Client: How does a binder grip a surface where exposed hydrophobic side chains sit among acidic and basic ones? It has to cover the greasy parts without leaving the charges unpaired. My target is a DUF488 domain-containing protein from Actinomycetota, and I have an 82-residue minibinder.

Target: MTATIVSVGYQGRSVDELIDVLRTGEVELLVDVRLNPISRKPGFSKKPLSQALAEAGIGYRHERALGNPRDNRDPFDRERYEAYLLEVGSAALVEMLELAKSVRIALLCFEREHSDCHRSCILDFAAQKHAVRMLKL

Starting binder: SFSEEGLAALERYERTGMSQREAVRKVLRAVRRHFPGISRRRFRRVRRYLRGMVTFPPRIFRKQMRHFLEIDGAEDFLRLIQ

A model of the two together, with the target as the first chain:
């Protein structure tokens, strides 16, 4: 059985709009892959986001080890992130894949566009080594 | 077995007022009992993984915990986090 992992960004979305998108994707657990789960957008910092999701019946989990390092942000260097992922993030990748086996998960970061975000690297790696299918929302 | 002890703890959680935190605590006890050679590092990873579930909505908590507790779940996880 191939696990589906959803890719989602919150740029240009309210919390309610994000939840609507997650429901459309039948997402059960949001895996927050931001290095620091803090945002100036209302409701997108870890605690209020987790609370809003729980009210909608959606789980929340932050995985800092899958975050993009601060010194790799302007510009984003894909090769550098991939090396970091294999060196530091490998246990978090295994944990993410285990979560995906029993519930539908979505990876969350800011960028609306999947390819603009380190979450694309995570999903490319997962798809290459495991029975994983991606759904972009 | 680990699965038997763990699933009994999950069943008690489902039938009583036991908190998700207490259910995780009982499962972690079963891990130590049934995997006594587990390293400190590996146990900490399992603990963090399971404790991250404590805040899940109950339906999601049950699905994730049952997956972990079924015969191949914990053994597969422990092999993979080496």
């Amino acid at each position: 059985m191939t696990a589906t992992i959803v890719s989602v960004g919150y740029q240009g979305r309210s919390v309610d709009e994000l939840i609507d998108v997650l429901r459309t994707g039948e997402v059960e657990l949001l895996v927050d892959v931001r290095l620091n789960p803090i945002s100036r957008k209302p409701g997108f910092s870890k605690k209020p986001l987790s609370q809003a999701l729980a009210e909608a019946g959606i789980g929340y989990r932050h995985e800092r080890a899958l975050g993009n390092p601060r010194d790799n942000r302007d510009p984003f260097d894909r090769e550098r992130y991939e090396a970091y992922l294999l060196e530091v993030g490998s246990a978090a990748l295994v944990e993410m894949l285990e979560l995906a086996k029993s519930v539908r998960i979505a990876l969350l970061c800011f960028e609306r566009e999947h390819s603009d975000c380190h979450r694309s690297c995570i999903l490319d790696f997962a798809a290459q080594k495991h029975a994983v299918r991606m759904l972009k929302l | 077995s680990f699965s038997e002890e763990g699933l009994a703890a999950l069943e008690r959680y489902e039938r009583t007022g036991m908190s998700q935190r207490e259910a995780v605590r009982k499962v972690l006890r079963a891990v130590r009992r049934h995997f006594p050679g587990i390293s400190r590092r590996r146990f900490r990873r399992v603990r963090r993984y399971l404790r991250g579930m404590v805040t899940f909505p109950p339906r999601i908590f049950r699905k994730q915990m049952r997956h972990f507790l079924e015969i191949d779940g914990a053994e597969d996880f422990l092999r993979l986090i080496q």

Consultant: The structures and binding effects I describe are all predictions rather than measurements. The target offers a helical face with Val94, Glu95, Glu98 and Leu99, strands bearing Leu29, Gly59 and Arg61, and loop residues including Glu28 and Val103. The binder meets them with its third, fourth and fifth helices and one loop. Each mutant is compared with the parent, the best design so far.

Client: What happens with R48H/P57V/H67L?

Consultant: The modelled interface deteriorates sharply, and the mutant has no reliable placement. In the parent, Arg48 pairs with target Glu63 and Glu95, Pro57 lies against target residues 57 to 59, and His67 hydrogen-bonds to target Glu98. Losing charge, loop rigidity or that hydrogen bond could each contribute.

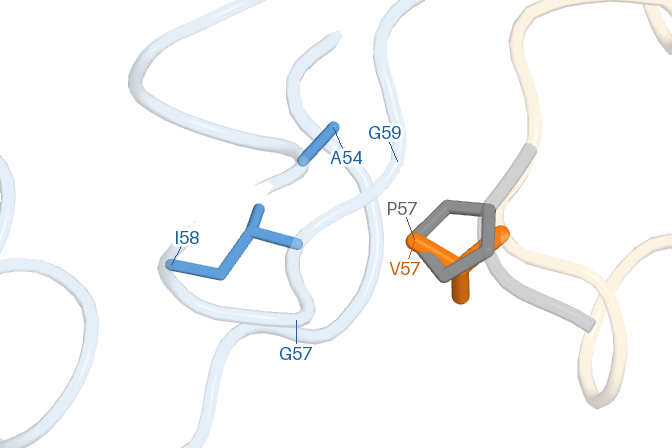
P57V near target Ala54, Gly57, Ile58 and Gly59, with the old side chain gray, the new one orange and target residues blue. Dashes in these pictures mark polar contacts in a single prediction; the text counts only contacts that most of the models share.

Client: And A23L/Y49F/K63R?

Consultant: That is computed to be strongly unfavorable. Binder position 23 stays off the interface, Phe49 retains the tyrosine's contacts, and Arg63 still pairs with target Glu28. Elsewhere, binder Arg59 loses its Glu28 salt bridge and Phe56 leaves target Arg61. The bulkier arginine may disturb its neighbors, but no mutation is isolated.

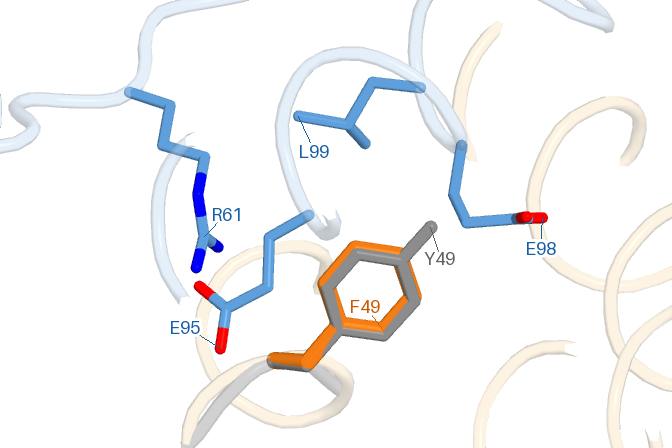
Y49F with target Arg61, Glu95, Glu98 and Leu99.

Client: How about Y49W/Q64Y?

Consultant: The modelled interface deteriorates badly, leaving no trustworthy binding arrangement. Binder Tyr49 and Gln64 both rest against target Leu99 in the parent, and Gln64 hydrogen-bonds to its backbone and to Ser102. Enlarging both may overcrowd that patch.

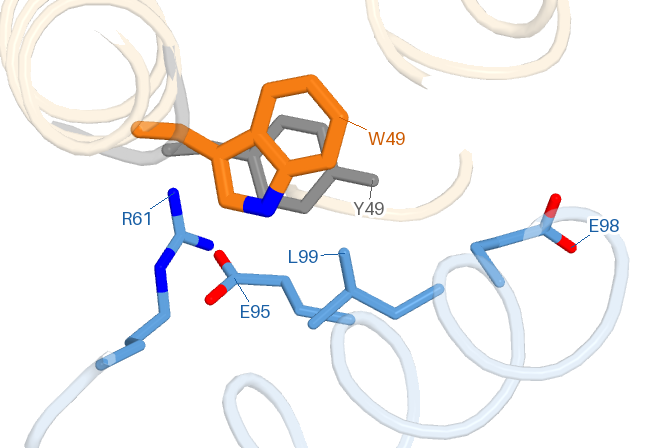
Y49W beside target Arg61, Glu95, Glu98 and Leu99.

Client: What does R48T/R59K do?

Consultant: It is computed to be unfavorable. Binder Thr48 only grazes target Arg61, giving up the salt bridges to Glu63 and Glu95, while Lys59 fails to hold Glu28. Removing a positive charge near Arg61 apparently does not repay those losses. Lysine keeps arginine's charge but has less reach and fewer hydrogen-bond donors.

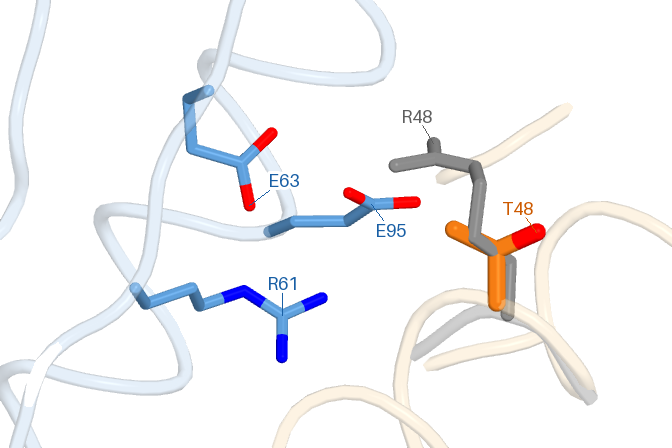
R48T with target Arg61, Glu63 and Glu95.

Client: What about Y13W?

Consultant: The modelled interface improves, and this mutant becomes the parent. Neither residue makes a lasting target contact from the binder's first helix, so contacts do not explain the gain. An effect on the binder's own packing is conceivable.

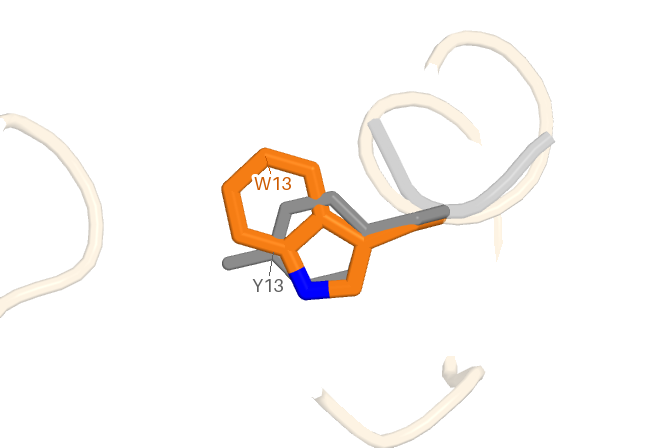
Y13W, with no target residue close enough to draw.

Client: How does R45I/Y49R/P57L fare?

Consultant: It is computed to be highly unfavorable, and its position on the target is uncertain. The parent's Arg45 touches target Ala91 and pairs with Glu95, which isoleucine cannot do with its uncharged side chain. The binder also loses the ring covering target Leu99 and the proline constraining its loop. Any of these could matter.

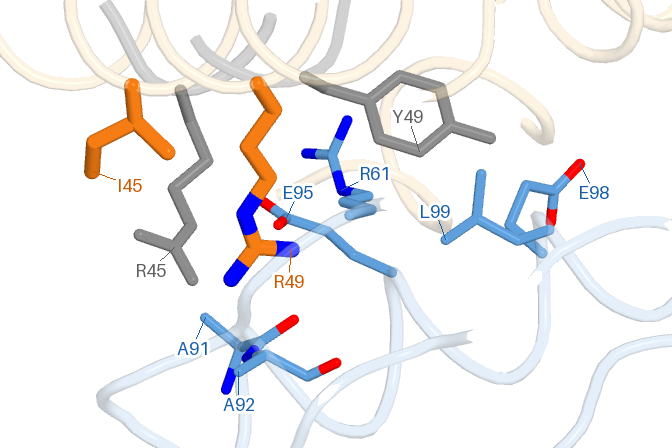
Y49R/R45I laid onto the parent's pose, near target Arg61, Ala91, Glu95 and Leu99.

Client: And P57I/L80V?

Consultant: The modelled interface deteriorates severely. Binder Ile57 keeps the proline's contacts and adds target Ala54, and Val80 still reaches target Val94. Despite other new contacts around the loop, binder Tyr49 loses its hydrogen bond to the Arg61 backbone, Gln64 leaves Val103 and Phe77 leaves Glu95. I infer that gains at the edge come at the center's expense.

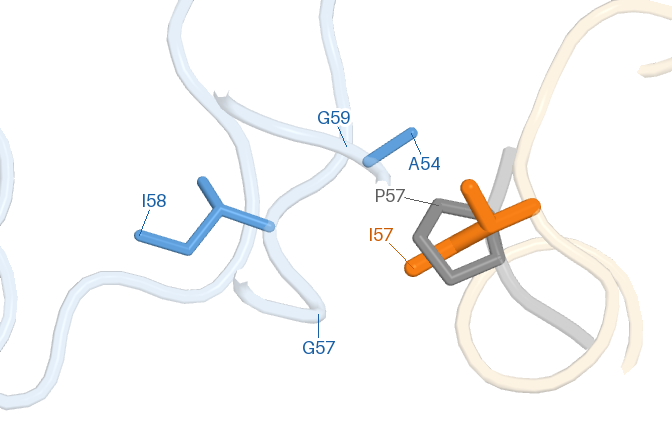
P57I against target Ala54, Gly57, Ile58 and Gly59.

Client: What comes of Y49F/Q64V?

Consultant: The modelled interface is essentially unchanged, so the parent stays. Binder Phe49 keeps the backbone hydrogen bond to target Arg61 and the contacts with Glu95 and Leu99. Val64 covers target Leu99 and Val103 without glutamine's hydrogen bonds. Packing seems to matter more here than either polar group, which also points toward A23L or K63R in the earlier mutant containing Y49F.

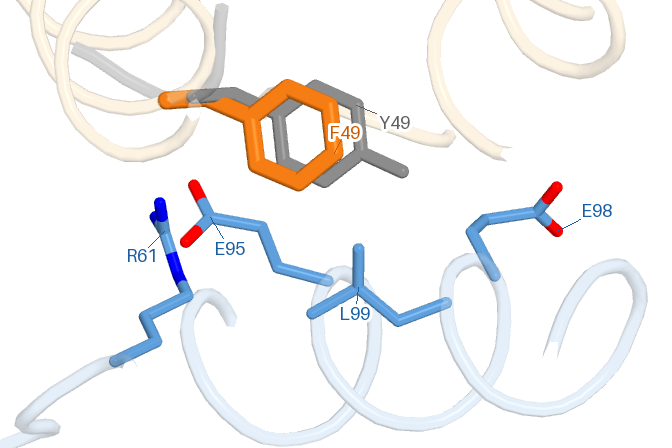
Y49F near target Arg61, Glu95, Glu98 and Leu99.

Client: What about I60L/I81G?

Consultant: This pair is computed to be very unfavorable. Binder Leu60 adds target Leu29 and Val103 to its Glu28 contact, while Gly81 gives up a faint touch on Val94. Binder Arg45 also leaves Ala91, and Phe56 leaves Arg61. Leucine's different branching may shift the fit, or glycine may loosen the binder's end.

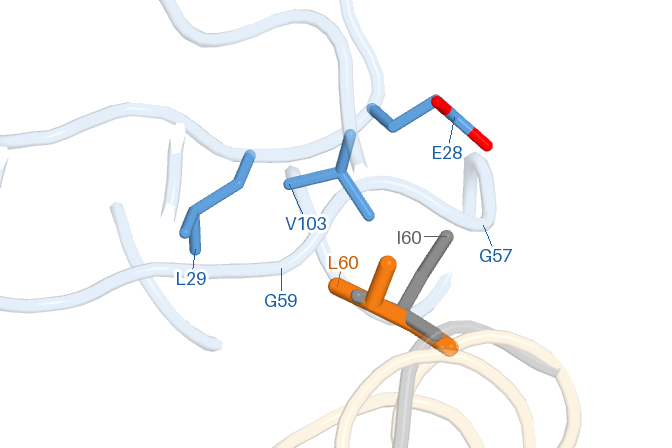
I60L among target Glu28, Leu29, Gly59 and Val103.

Client: And G6A/H67R?

Consultant: The modelled interface deteriorates greatly. Binder position 6 stays clear of the target. Arg67 replaces histidine's hydrogen bond to target Glu98 with a salt bridge, but brings positive charge near Lys101. Binder Gln64 loses Val103, and Leu80 loses Val94. The longer side chain may disrupt nearby packing, though G6A cannot be excluded.

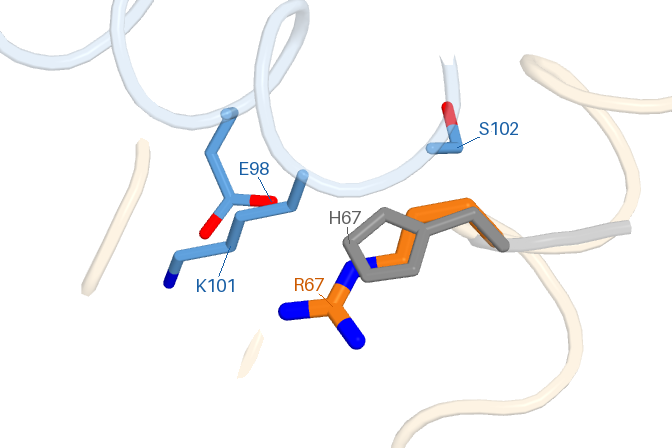
H67R with target Glu98, Lys101 and Ser102.

Client: How does L7M/F56Q/D76R turn out?

Consultant: It is computed to be favorable, and all three mutations carry forward. Binder Asp76 had no stable target contact, whereas Arg76 pairs with Glu98, despite nearby Lys101. Gln56 trades phenylalanine's contacts with target Leu29 and Arg61 for Gly59, Met7 remains off the interface, and binder Gln64 loses its hydrogen bonds. Reversing the charge beside Glu98 is a plausible cause, but it is not tested alone.

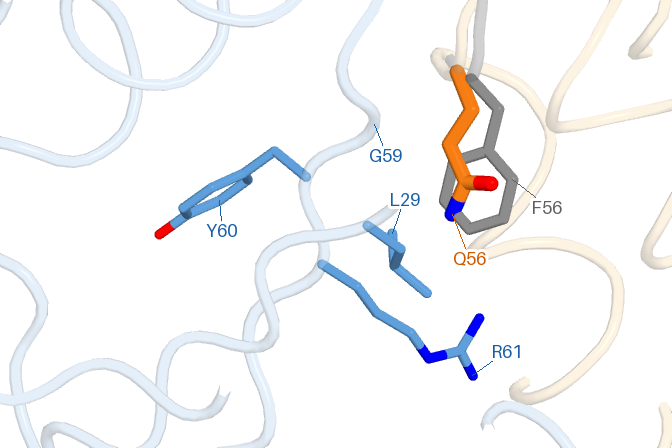
F56Q near target Leu29, Gly59, Tyr60 and Arg61.

Client: What does I60V do?

Consultant: It is computed to be about neutral and is not kept. Binder Val60 rests against target Glu28 as isoleucine does. Both branch close to the backbone, and isoleucine's extra carbon appears dispensable.

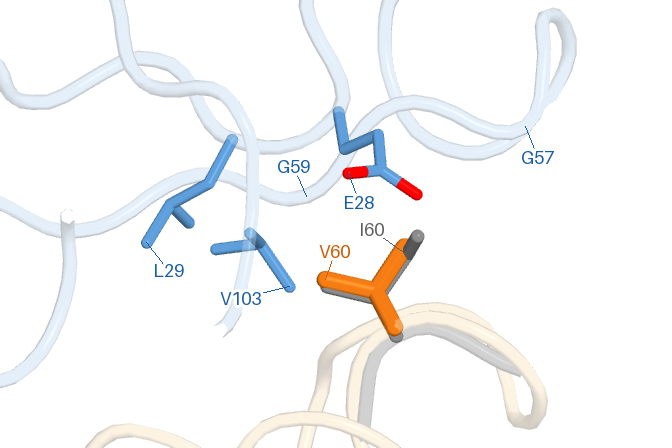
I60V beside target Glu28, Leu29, Gly59 and Val103.

Client: And R45K/Y49R?

Consultant: The modelled interface deteriorates drastically, and the binder shifts. Lys45 loses target Ala91 and Glu95. Arg49 takes over the Glu63 and Glu95 salt bridges from binder Arg48, sitting near the like-charged target Arg61 and abandoning both Leu99 and the backbone hydrogen bond. New contacts form elsewhere, but the exchange seems to sacrifice aromatic packing for charge pairs the parent already has.

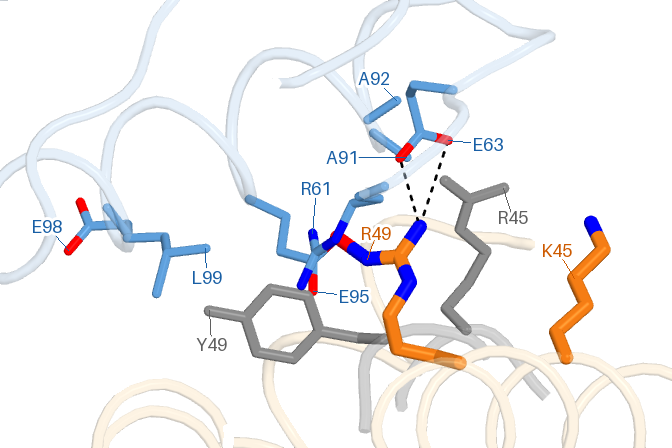
Y49R/R45K with target Arg61, Glu63, Ala91, Glu95 and Leu99.

Client: What about I71E/G73V?

Consultant: The modelled interface improves, making this the new parent. Binder position 71 has no persistent target contact either way, and Val73 newly brushes target Glu98. Binder Tyr49 and His67 now pack against Glu98 too, and Phe77 gains Val94, although Arg45 loses its Glu95 salt bridge. The pair may settle the fifth helix and its preceding loop into a closer fit.

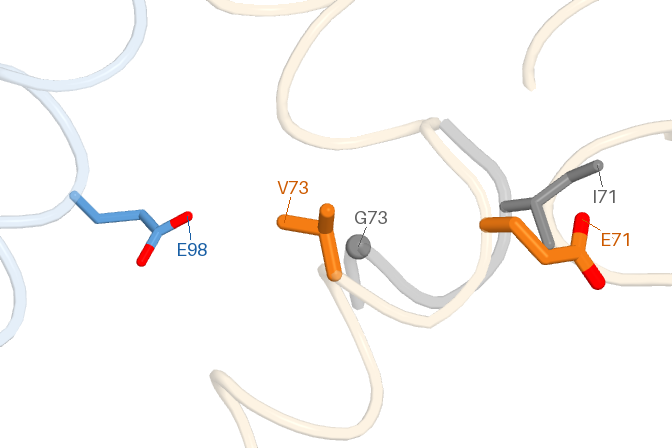
G73V/I71E with target Glu98.

Client: How does M53D/I60Q fare?

Consultant: It is computed to be markedly unfavorable, with no dependable docking position. The parent's Met53 lightly touches target Arg61 and Leu99, and its Ile60 leans on Glu28. Making both polar may weaken hydrophobic packing within the binder or against the target.

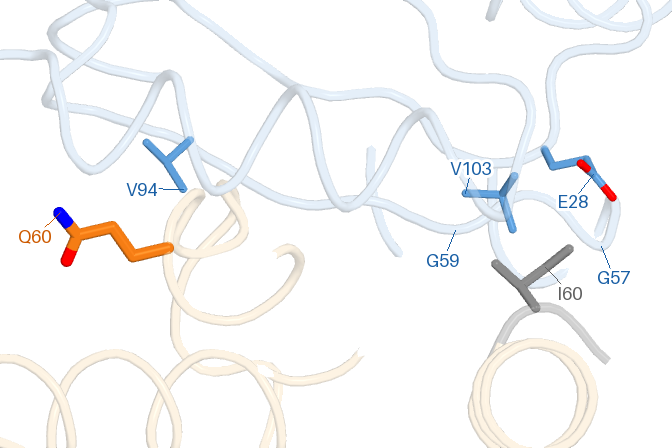
I60Q laid onto the parent's pose, near target Glu28, Gly57, Gly59 and Val103.

Client: And I60Q/H67N/F77I?

Consultant: The modelled interface deteriorates steeply, and the binder cannot be placed with confidence. Besides Ile60, it loses His67, which fits against target Glu98, Lys101 and Ser102, and Phe77, which spans Val94, Glu95 and Glu98. Smaller replacements probably cover that helix less well. I60Q appears in both this mutant and the previous one, making it suspect without isolating it.

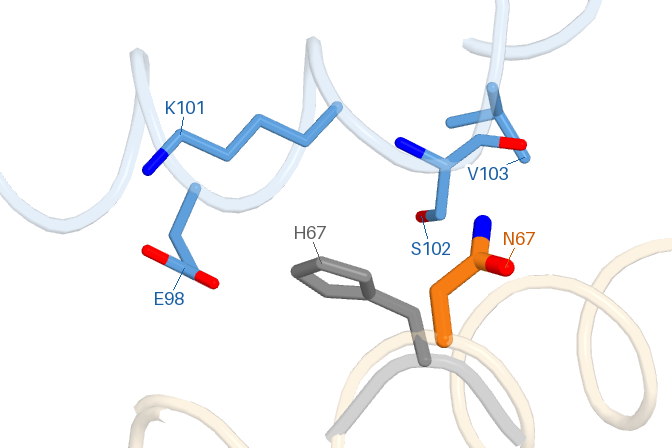
H67N laid onto the parent's pose, near target Glu98, Lys101, Ser102 and Val103.

Client: Which design is best overall, and what does this target want?

Consultant: The best carries L7M/Y13W/F56Q/I71E/G73V/D76R. It is predicted to be far better than the start, with a confidently modelled interface.

Best binder: SFSEEGMAALERWERTGMSQREAVRKVLRAVRRHFPGISRRRFRRVRRYLRGMVTQPPRIFRKQMRHFLEEDVAERFLRLIQ

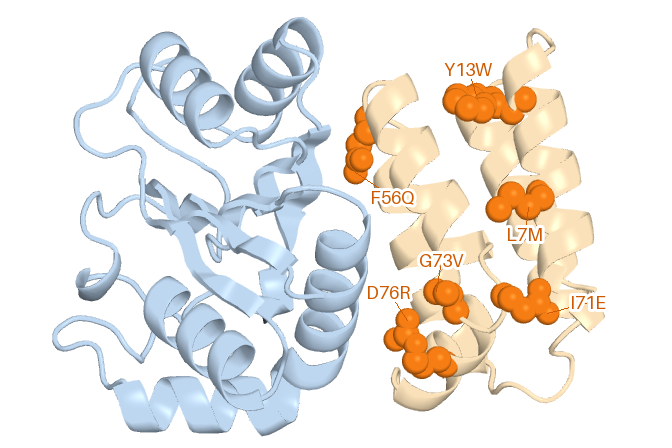
The whole final complex, target pale blue and binder pale orange, with side chains that differ from the start as orange spheres.

Consultant: The predictions favor close packing over the target helix, with charged partners around it. Keep a tyrosine or phenylalanine at binder position 49, covering target Leu99 while hydrogen-bonding to the Arg61 backbone. Position 64 should cover Leu99 and Val103, and glutamine or valine appears adequate. Phe77 and Leu80 cover target Val94, Pro57 fits the stretch around Gly59, and position 60 suits isoleucine or valine.

For the target's acids, the favored design places Arg59 and Lys63 at Glu28, and His67 and Arg76 at Glu98. It also retains Arg45 and Arg48, though their salt bridges are not steady features of its final interface.

The predictions argue against arginine at 49, enlarging 49 and 64 together, glutamine at 60, and replacing Pro57 or His67, with the caution that all of these come from combined mutations. An added contact or salt bridge is not expected to help if it displaces the packing around it.